The target is the acyl carrier protein from Cyanophyceae, and the binder is a nanobody. Each chain is numbered sequentially from its first residue.

Target sequence: MSNQPLTTLEKSTITSEIVSLILANVRDIAEEQDIEISDNLDENTPLFGKHGLFDSLGLVSLVVAVEEAIADKYGVTVSLADEKAMSQKHSPYRNISSLAEYASSLIPTET

Starting binder sequence: QVQLQESGGGLVQAGGSLRLSCAASGNIDDLITIGWYRQAPGKEREFVAAIVLLATLLYADSVKGRFTISRDNAKNTVYLQMNSLKPEDTAVYYCASGGPEYWGQGTQVTVSS

A model of the two together, with the target as the first chain:
Amino acid sequence: MSNQPLTTLEKSTITSEIVSLILANVRDIAEEQDIEISDNLDENTPLFGKHGLFDSLGLVSLVVAVEEAIADKYGVTVSLADEKAMSQKHSPYRNISSLAEYASSLIPTET
Amino acid sequence: QVQLQESGGGLVQAGGSLRLSCAASGNIDDLITIGWYRQAPGKEREFVAAIVLLATLLYADSVKGRFTISRDNAKNTVYLQMNSLKPEDTAVYYCASGGPEYWGQGTQVTVSS
């Protein structure tokens, strides 16, 4: 119980931090592109597609911004468009939560 | 709905080359990913190559340097150029997209030694 609960809490905290980081970048990009954001923006908001916030270019901008923010906050370089992402059962780009969970999985918890 | 149709598969000697084509009925710029997966008999499907977020090219380690993915937007078509083919490359090759997900019917590639 001892090590795994601590590791699980550490990952949950990182995921929550990344959700906040993604939300901030979504707001910045939406403002830059004059996209109206509802007060109901949350981690389940779709990022792309028929009901998503962004077109292809907006999603690319978000992914790059998130990669840069992760490097700044955690000191690691990650790619959110890597081979592991292509092997996921479900797309990591579906919504903010799925992107944050994927990004968290790429951040080492050094022990 | 987007339909994906593969062509170009066949039988080839080891060391040979083939080019696979994936024609899409919808605009491939509206897809987060488009690329290729393969499945050999008795094995799980595995990633081969993809174009991600319009421009990033990804390859599985087993095919790097031998396979090249490309696109022709005028024809709305994605290609997989396969060089230096090995018997281990024998599989059904599927064109597939993500965001949203669509799959082709597959094309057989057989590499004889």

Structures and binding effects alike are computed, not measured, and the predictions could be wrong.

The first mutant carried one substitution, L to F at position 53, in the binder's CDR2. In the starting design, L53 lay against the target's L59, V60 and V63, a greasy patch. The predicted change in binding was a large increase, so F53 was carried forward as the running best. The new ring kept its contact with V60 and V63 and reached the target's A81 and Y93, though it gave up L59. Nearby, the binder's D29 gained hydrogen bonds to S56. A likely reason is that a larger, aromatic side chain covers more of this apolar surface.

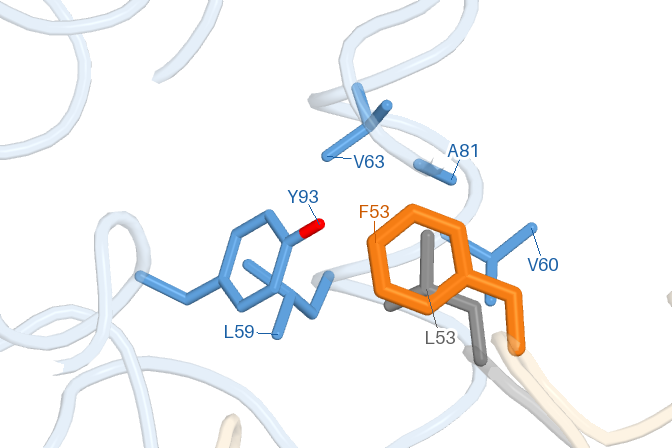
Close-up of L to F at position 53, with the old side chain in gray, the new one in orange and the target's L59, V60, V63, A81 and Y93 in blue. Each close-up shows one of several predicted models, with close polar atoms joined by dashes; the text goes by what most predictions agree on, which may be fewer bonds.

The next mutant paired I to N at position 28, in CDR1, with E to W at position 101, in CDR3. I28 had made only marginal contact with the target's S56, while E101 formed a salt bridge with the target's R94. The modelled interaction between the target and this double variant suffered badly, and the running best stayed as it was. N28 found no lasting partner. W101 settled against M86 and K89 and hydrogen-bonded to the backbone of Q88, but the salt bridge was gone, as were D29's contacts with D55 and S56. Losing a negative charge beside an arginine probably hurt, though the pair cannot be separated.

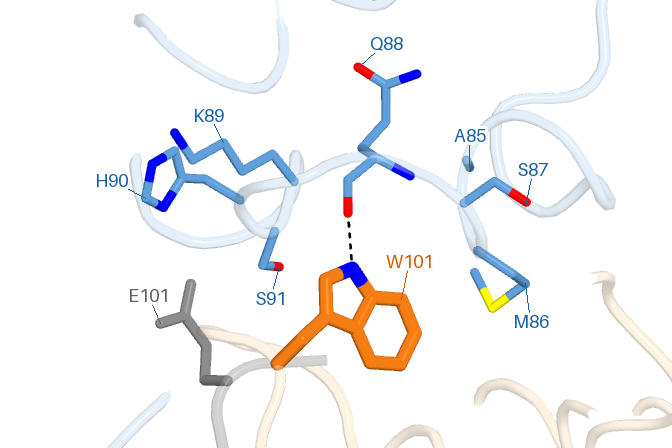
Close-up of E to W at position 101, with the target's A85, M86, S87, Q88, K89, H90 and S91.

Another double mutant changed G to A at position 99 and E to Y at position 101, both in CDR3. G99 sat close to several target residues, from A85 to Y93, without a firm contact; E101 again held R94 through its salt bridge. With the binder changed in this way, what was predicted to follow was severe impairment, and the running best was kept. A99 formed a backbone-to-backbone hydrogen bond with the target's S91, and Y101 still touched R94, but without a charge to pair with it. D29 again lost its contacts with D55 and S56. The missing charge is a plausible cause, with the share due to A99 unknown.

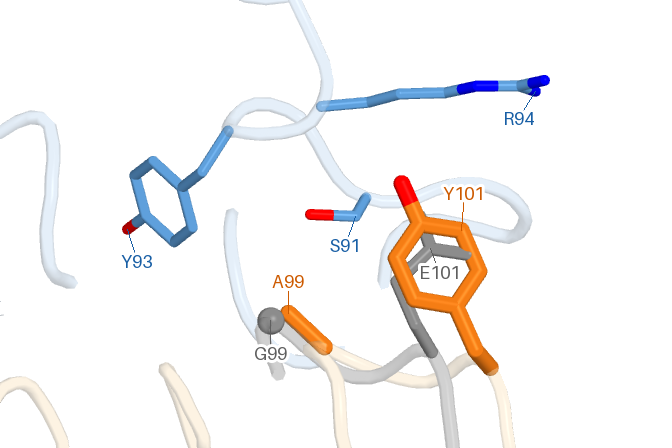
Close-up of G to A at position 99 and E to Y at position 101, with the target's S91, Y93 and R94.

Position 53 was then revisited with F to M. In the running best, F53 rested on the target's V60, V63, A81 and Y93. The substitution was predicted to render the binder far less potent than the running best, so F53 stayed. M53 still covered V60 and V63 and regained L59, but let go of A81 and Y93; the E101 salt bridge with R94 also disappeared. Methionine is hydrophobic too, so greasiness alone does not seem to be enough here, and the flat aromatic ring may be what counts.

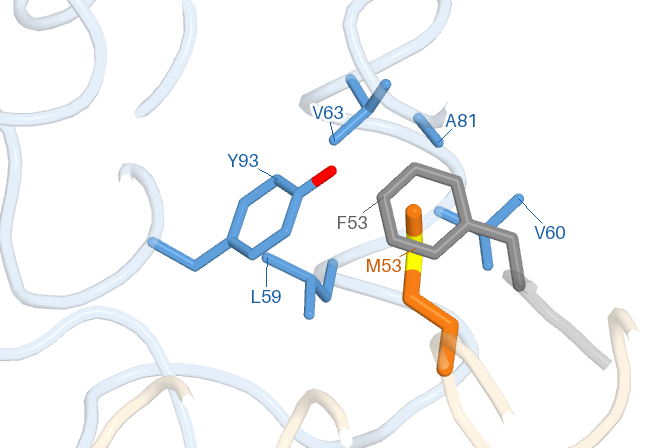
Close-up of F to M at position 53, with the target's L59, V60, V63, A81 and Y93.

Two CDR1 substitutions came next: D to L at position 30 and I to V at position 32. D30 had only brushed the target's F48 and G49, while I32 lay against F48, S56, L59 and V60. For binding to the target, the pair was predicted to be beneficial, a plain gain, and both were carried forward with F53. L30 now made a real contact with F48. The smaller V32 kept F48 and S56 but gave up L59 and V60. Replacing a charged side chain with an apolar one beside a phenylalanine is a sensible explanation, although nothing here isolates either substitution.

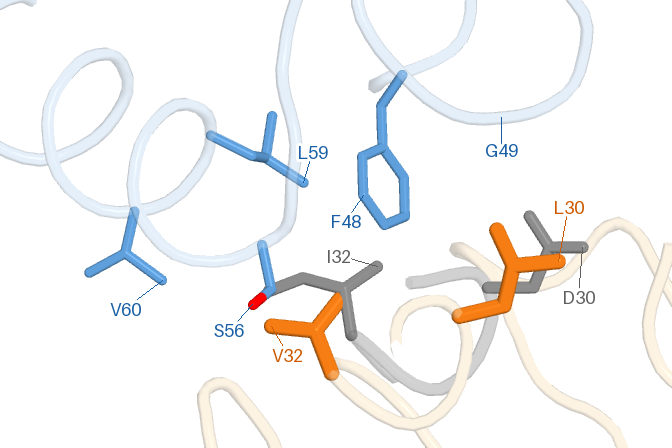
Close-up of D to L at position 30 and I to V at position 32, with the target's F48, G49, S56, L59 and V60.

The following mutant put I in place of G at position 98, in CDR3. G98 came near the target's S91 but had no side chain to offer. The predicted change in binding was a decrease, and the running best was retained. I98 did reach M86, and its backbone hydrogen-bonded to S91, yet E101 lost its contacts with S91 and D29 lost D55. The added bulk may have disturbed neighbors that were already well placed.

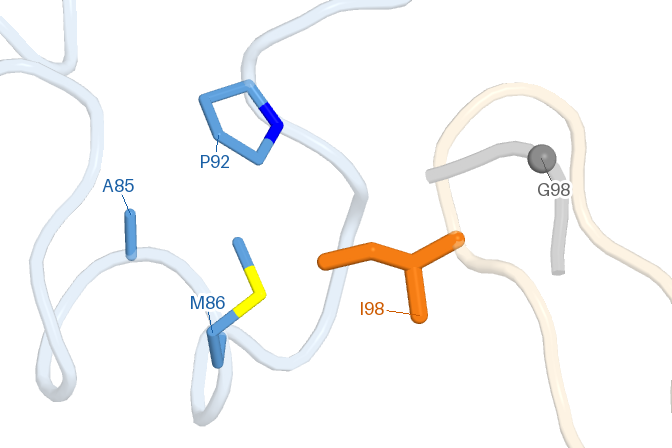
Close-up of G to I at position 98, with the old binder laid onto the new pose and the target's A85, M86 and P92 shown.

One residue along, G was changed to K at position 99. As before, G99 lay near the target's A85, M86, S91, P92 and Y93 without holding any of them firmly. The modelled interaction between the target and this variant suffered greatly, leaving the running best unchanged. K99 touched S91 and R94, placing one positive charge close to another, and E101 lost its hold on S91. Repulsion between the lysine and the arginine is the simplest explanation.

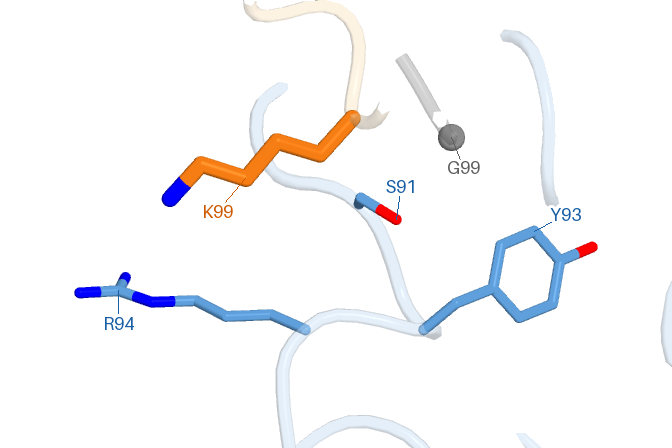
Close-up of G to K at position 99, with the target's S91, Y93 and R94.

A further double mutant combined D to H at position 29, in CDR1, with E to K at position 101, in CDR3. D29 hydrogen-bonded to S56, through both its side chain and its backbone, and touched D55. E101 hydrogen-bonded to the backbone of S91. The binder so changed was predicted to bind with severe impairment, and it was set aside. Neither new residue could be placed reliably in the model, so there are no new contacts to compare. Still, K101 brings a positive charge to a region where the target already has R94, which may well have contributed.

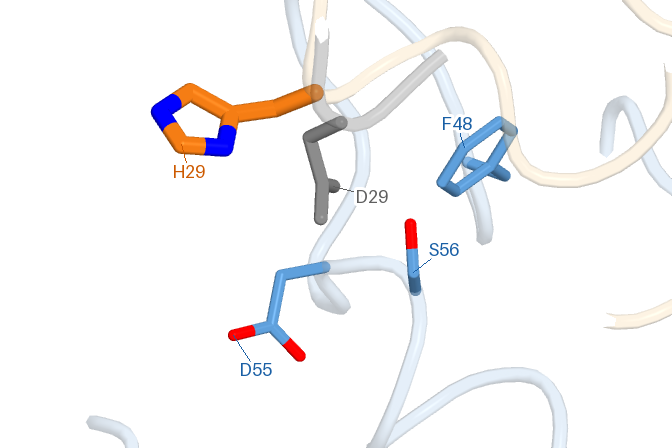
Close-up of D to H at position 29, with the target's F48, D55 and S56.

Attention moved to the end of CDR2, with L to I at position 58. L58 rested against the target's D82. The substitution was expected to render the binder less potent than the running best, which therefore kept its leucine. I58 still touched D82 and added E83, so the contacts do not explain the drop. The two side chains are equal in size but branch differently, and shape may matter here.

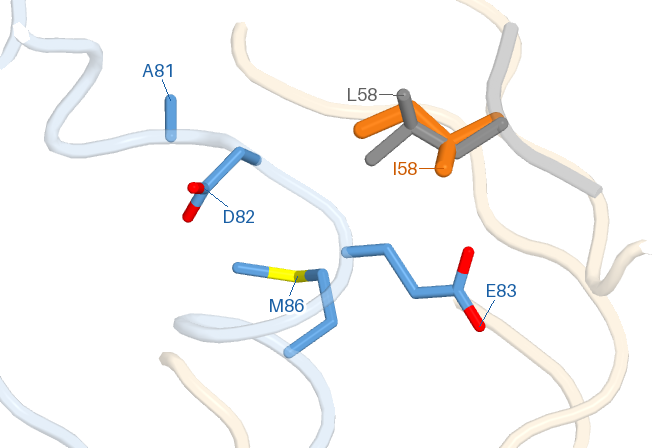
Close-up of L to I at position 58, with the target's A81, D82, E83 and M86.

The same position was tried with L to T. The starting point was again L58 against D82. For binding to the target, this was predicted to be strongly harmful, and L58 remained. T58 gained a hydrogen bond to the backbone of A81 and touched both D82 and E83, but E101 lost its contacts with S91. Threonine is smaller and more polar than leucine, and the new hydrogen bond apparently did not make up for the lost apolar bulk.

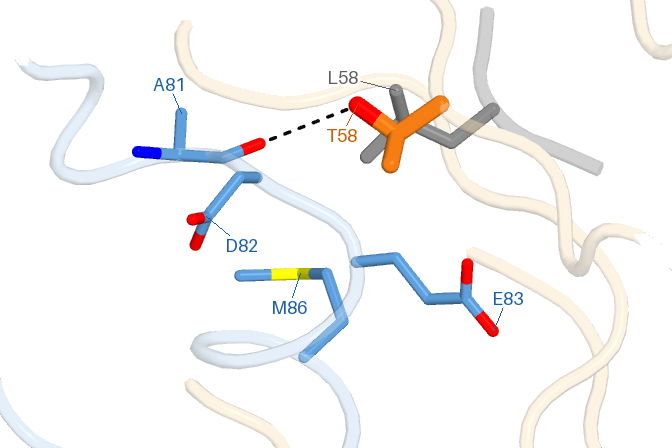
Close-up of L to T at position 58, with the target's A81, D82, E83 and M86.

Position 53 came up once more, as F to L, restoring the starting residue within the improved background. F53 was now touching L59, V60, V63, A81 and Y93. The predicted change in binding was a decrease, so F53 was kept. L53 held V60, V63 and A81 but lost L59 and Y93, even as V32 picked up L59 and L54 picked up S56. The smaller, non-aromatic side chain probably covers the patch less fully.

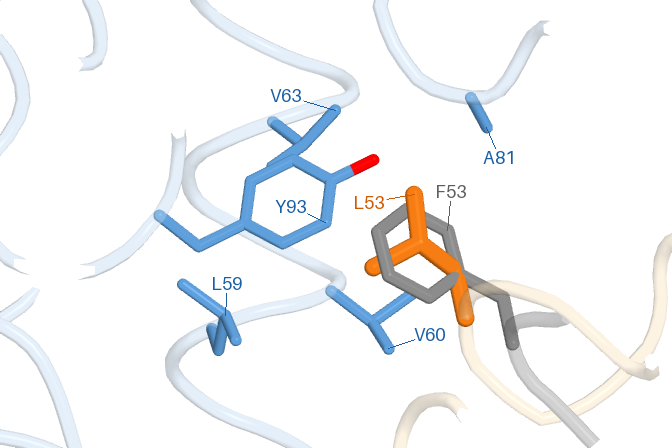
Close-up of F to L at position 53, with the target's L59, V60, V63, A81 and Y93.

In CDR1, L was changed to N at position 30. L30 lay on the target's F48. The modelled interaction between the target and this variant suffered, and the running best held. N30 and L31 both formed backbone hydrogen bonds to S56, but the contact with F48 was lost, along with D29's contacts with D55 and S56. A polar side chain is a poor match for a phenylalanine, which fits the result.

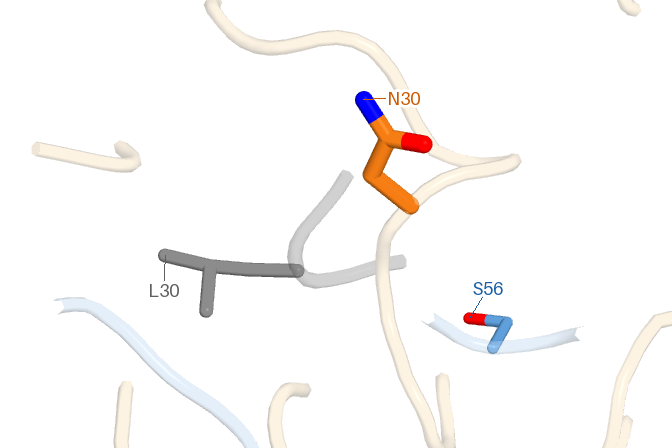
Close-up of L to N at position 30, with the old binder laid onto the new pose and the target's S56 shown.

The next mutant placed Q, instead of G, at position 98. G98 was still only a near neighbor of the target's S91. For the binder changed in this way, severe impairment was predicted, and the glycine stayed. Q98 formed a backbone hydrogen bond to S91, while V32 gained L59 and Y93. Against that, D29 lost D55 and S56. As with isoleucine, adding a side chain here seems to cost more than it brings.

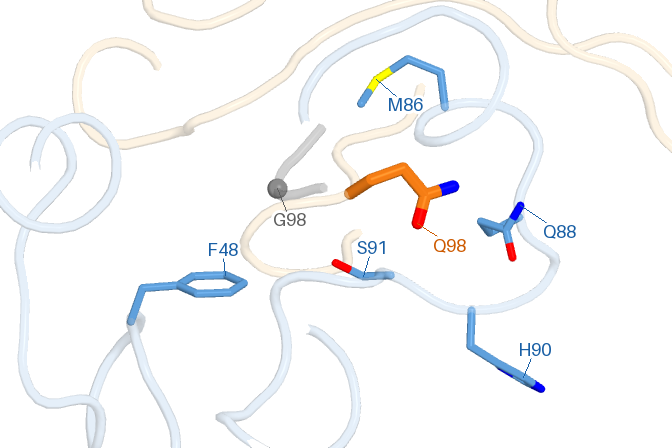
Close-up of G to Q at position 98, with the target's F48, M86, Q88, H90 and S91.

Two CDR3 substitutions were then made together: G to K at position 99 and E to D at position 101. G99 had no firm contact, while E101 hydrogen-bonded to the backbone of S91. The pair was predicted to render the binder far less potent than the running best, which was left unaltered. Neither new side chain could be placed dependably, so the contacts are silent. K99 had already looked costly on its own; whether the shorter D101 added to the harm cannot be told.

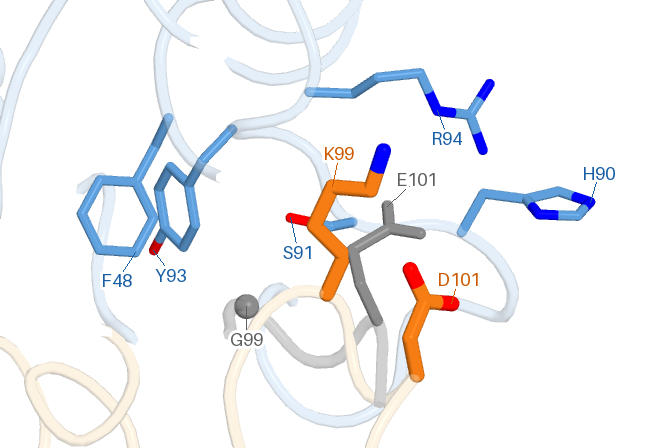
Close-up of G to K at position 99 and E to D at position 101, with the target's F48, H90, S91, Y93 and R94.

At position 29, D was replaced by P alone. D29 was hydrogen-bonded to S56 and in contact with D55. For binding to the target, the substitution was predicted to be very harmful, and D29 was retained. P29 kept no steady contact with the target, and E101 lost its hydrogen bond to the backbone of S91. Proline's side chain cannot form hydrogen bonds, so the loss of the link to S56 is a likely cause.

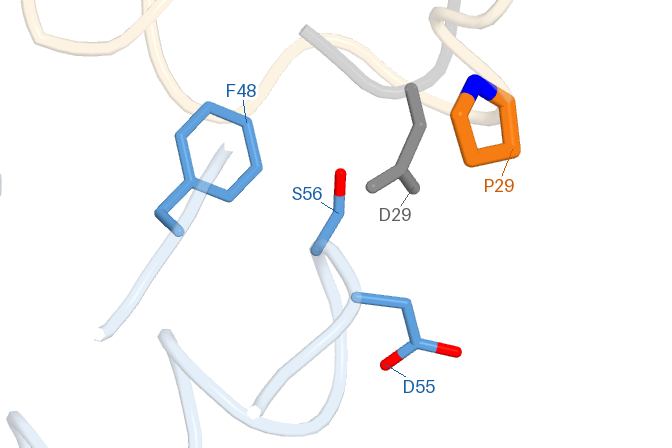
Close-up of D to P at position 29, with the target's F48, D55 and S56.

Next, P became R at position 100, in CDR3. P100 sat near the target's M86, H90 and S91 without gripping them. The predicted change in binding was a large decrease, and the proline stayed. This happened even though R100 formed hydrogen bonds to the backbone of A85, M86 and Q88 and touched S91. E101 lost its contacts with S91, which may be part of the price of fitting in so large a side chain, but the contacts alone do not account for the size of the fall.

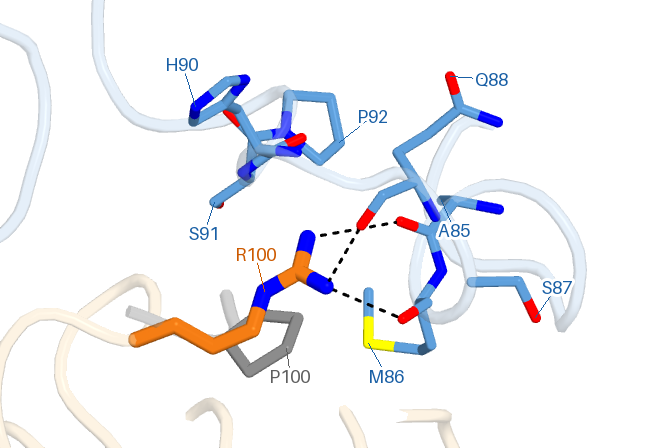
Close-up of P to R at position 100, with the target's A85, M86, S87, Q88, H90, S91 and P92.

Another CDR1 mutant had T to I at position 33. T33 touched the target's M86. The modelled interaction between the target and this variant benefited, a plain gain, and I33 joined the running best. I33 kept M86 and added Y93, while A50 also came into contact with M86. In exchange, F53 lost Y93, V52 lost A81 and E101 lost its hydrogen bond to S91. A larger, more hydrophobic side chain suits these neighbors, which probably outweighed the losses.

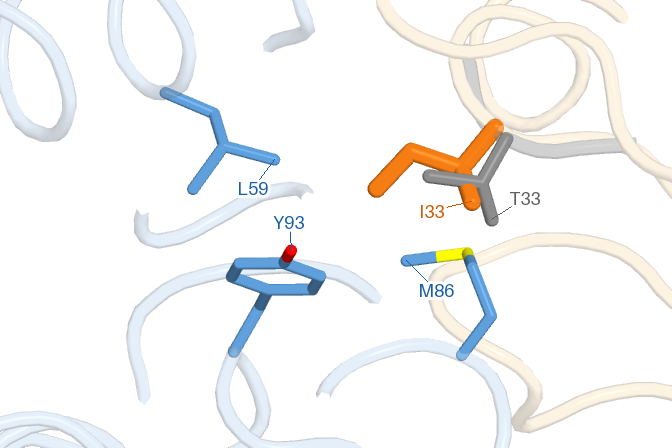
Close-up of T to I at position 33, with the target's L59, M86 and Y93.

That mutant was the overall best. It carries L30, V32, I33 and F53, and is predicted to bind far better than the starting design.

Final binder sequence: QVQLQESGGGLVQAGGSLRLSCAASGNIDLLVIIGWYRQAPGKEREFVAAIVFLATLLYADSVKGRFTISRDNAKNTVYLQMNSLKPEDTAVYYCASGGPEYWGQGTQVTVSS

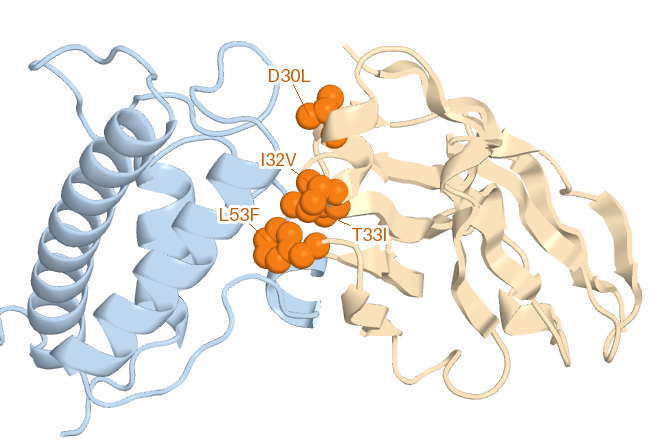
The whole final complex, with the target in pale blue, the binder in pale orange and the side chains that differ from the start as orange spheres.

Taken together, the predictions favor a binder that covers the target's apolar patches while keeping a few polar anchors. Position 53 wants phenylalanine over V60, V63 and A81; leucine and methionine both fell short. Position 33 favors isoleucine against M86 and Y93, and position 30 an apolar residue against F48. Valine at 32 was tested only alongside L30, so its own merit is open. Leucine is the best residue tried at 58.

Among the anchors, D29 should stay to hold S56, since proline alone was costly. E101, which meets S91 and R94, looks worth keeping, but every change there came with another substitution. Glycine at 98 and proline at 100 did better than the larger residues tried. At 99, lysine is best avoided, given the nearby R94; alanine was never tested alone. One blemish remains: the binder's D61 lies close to the target's E83, like charge facing like, and no mutant tested a remedy.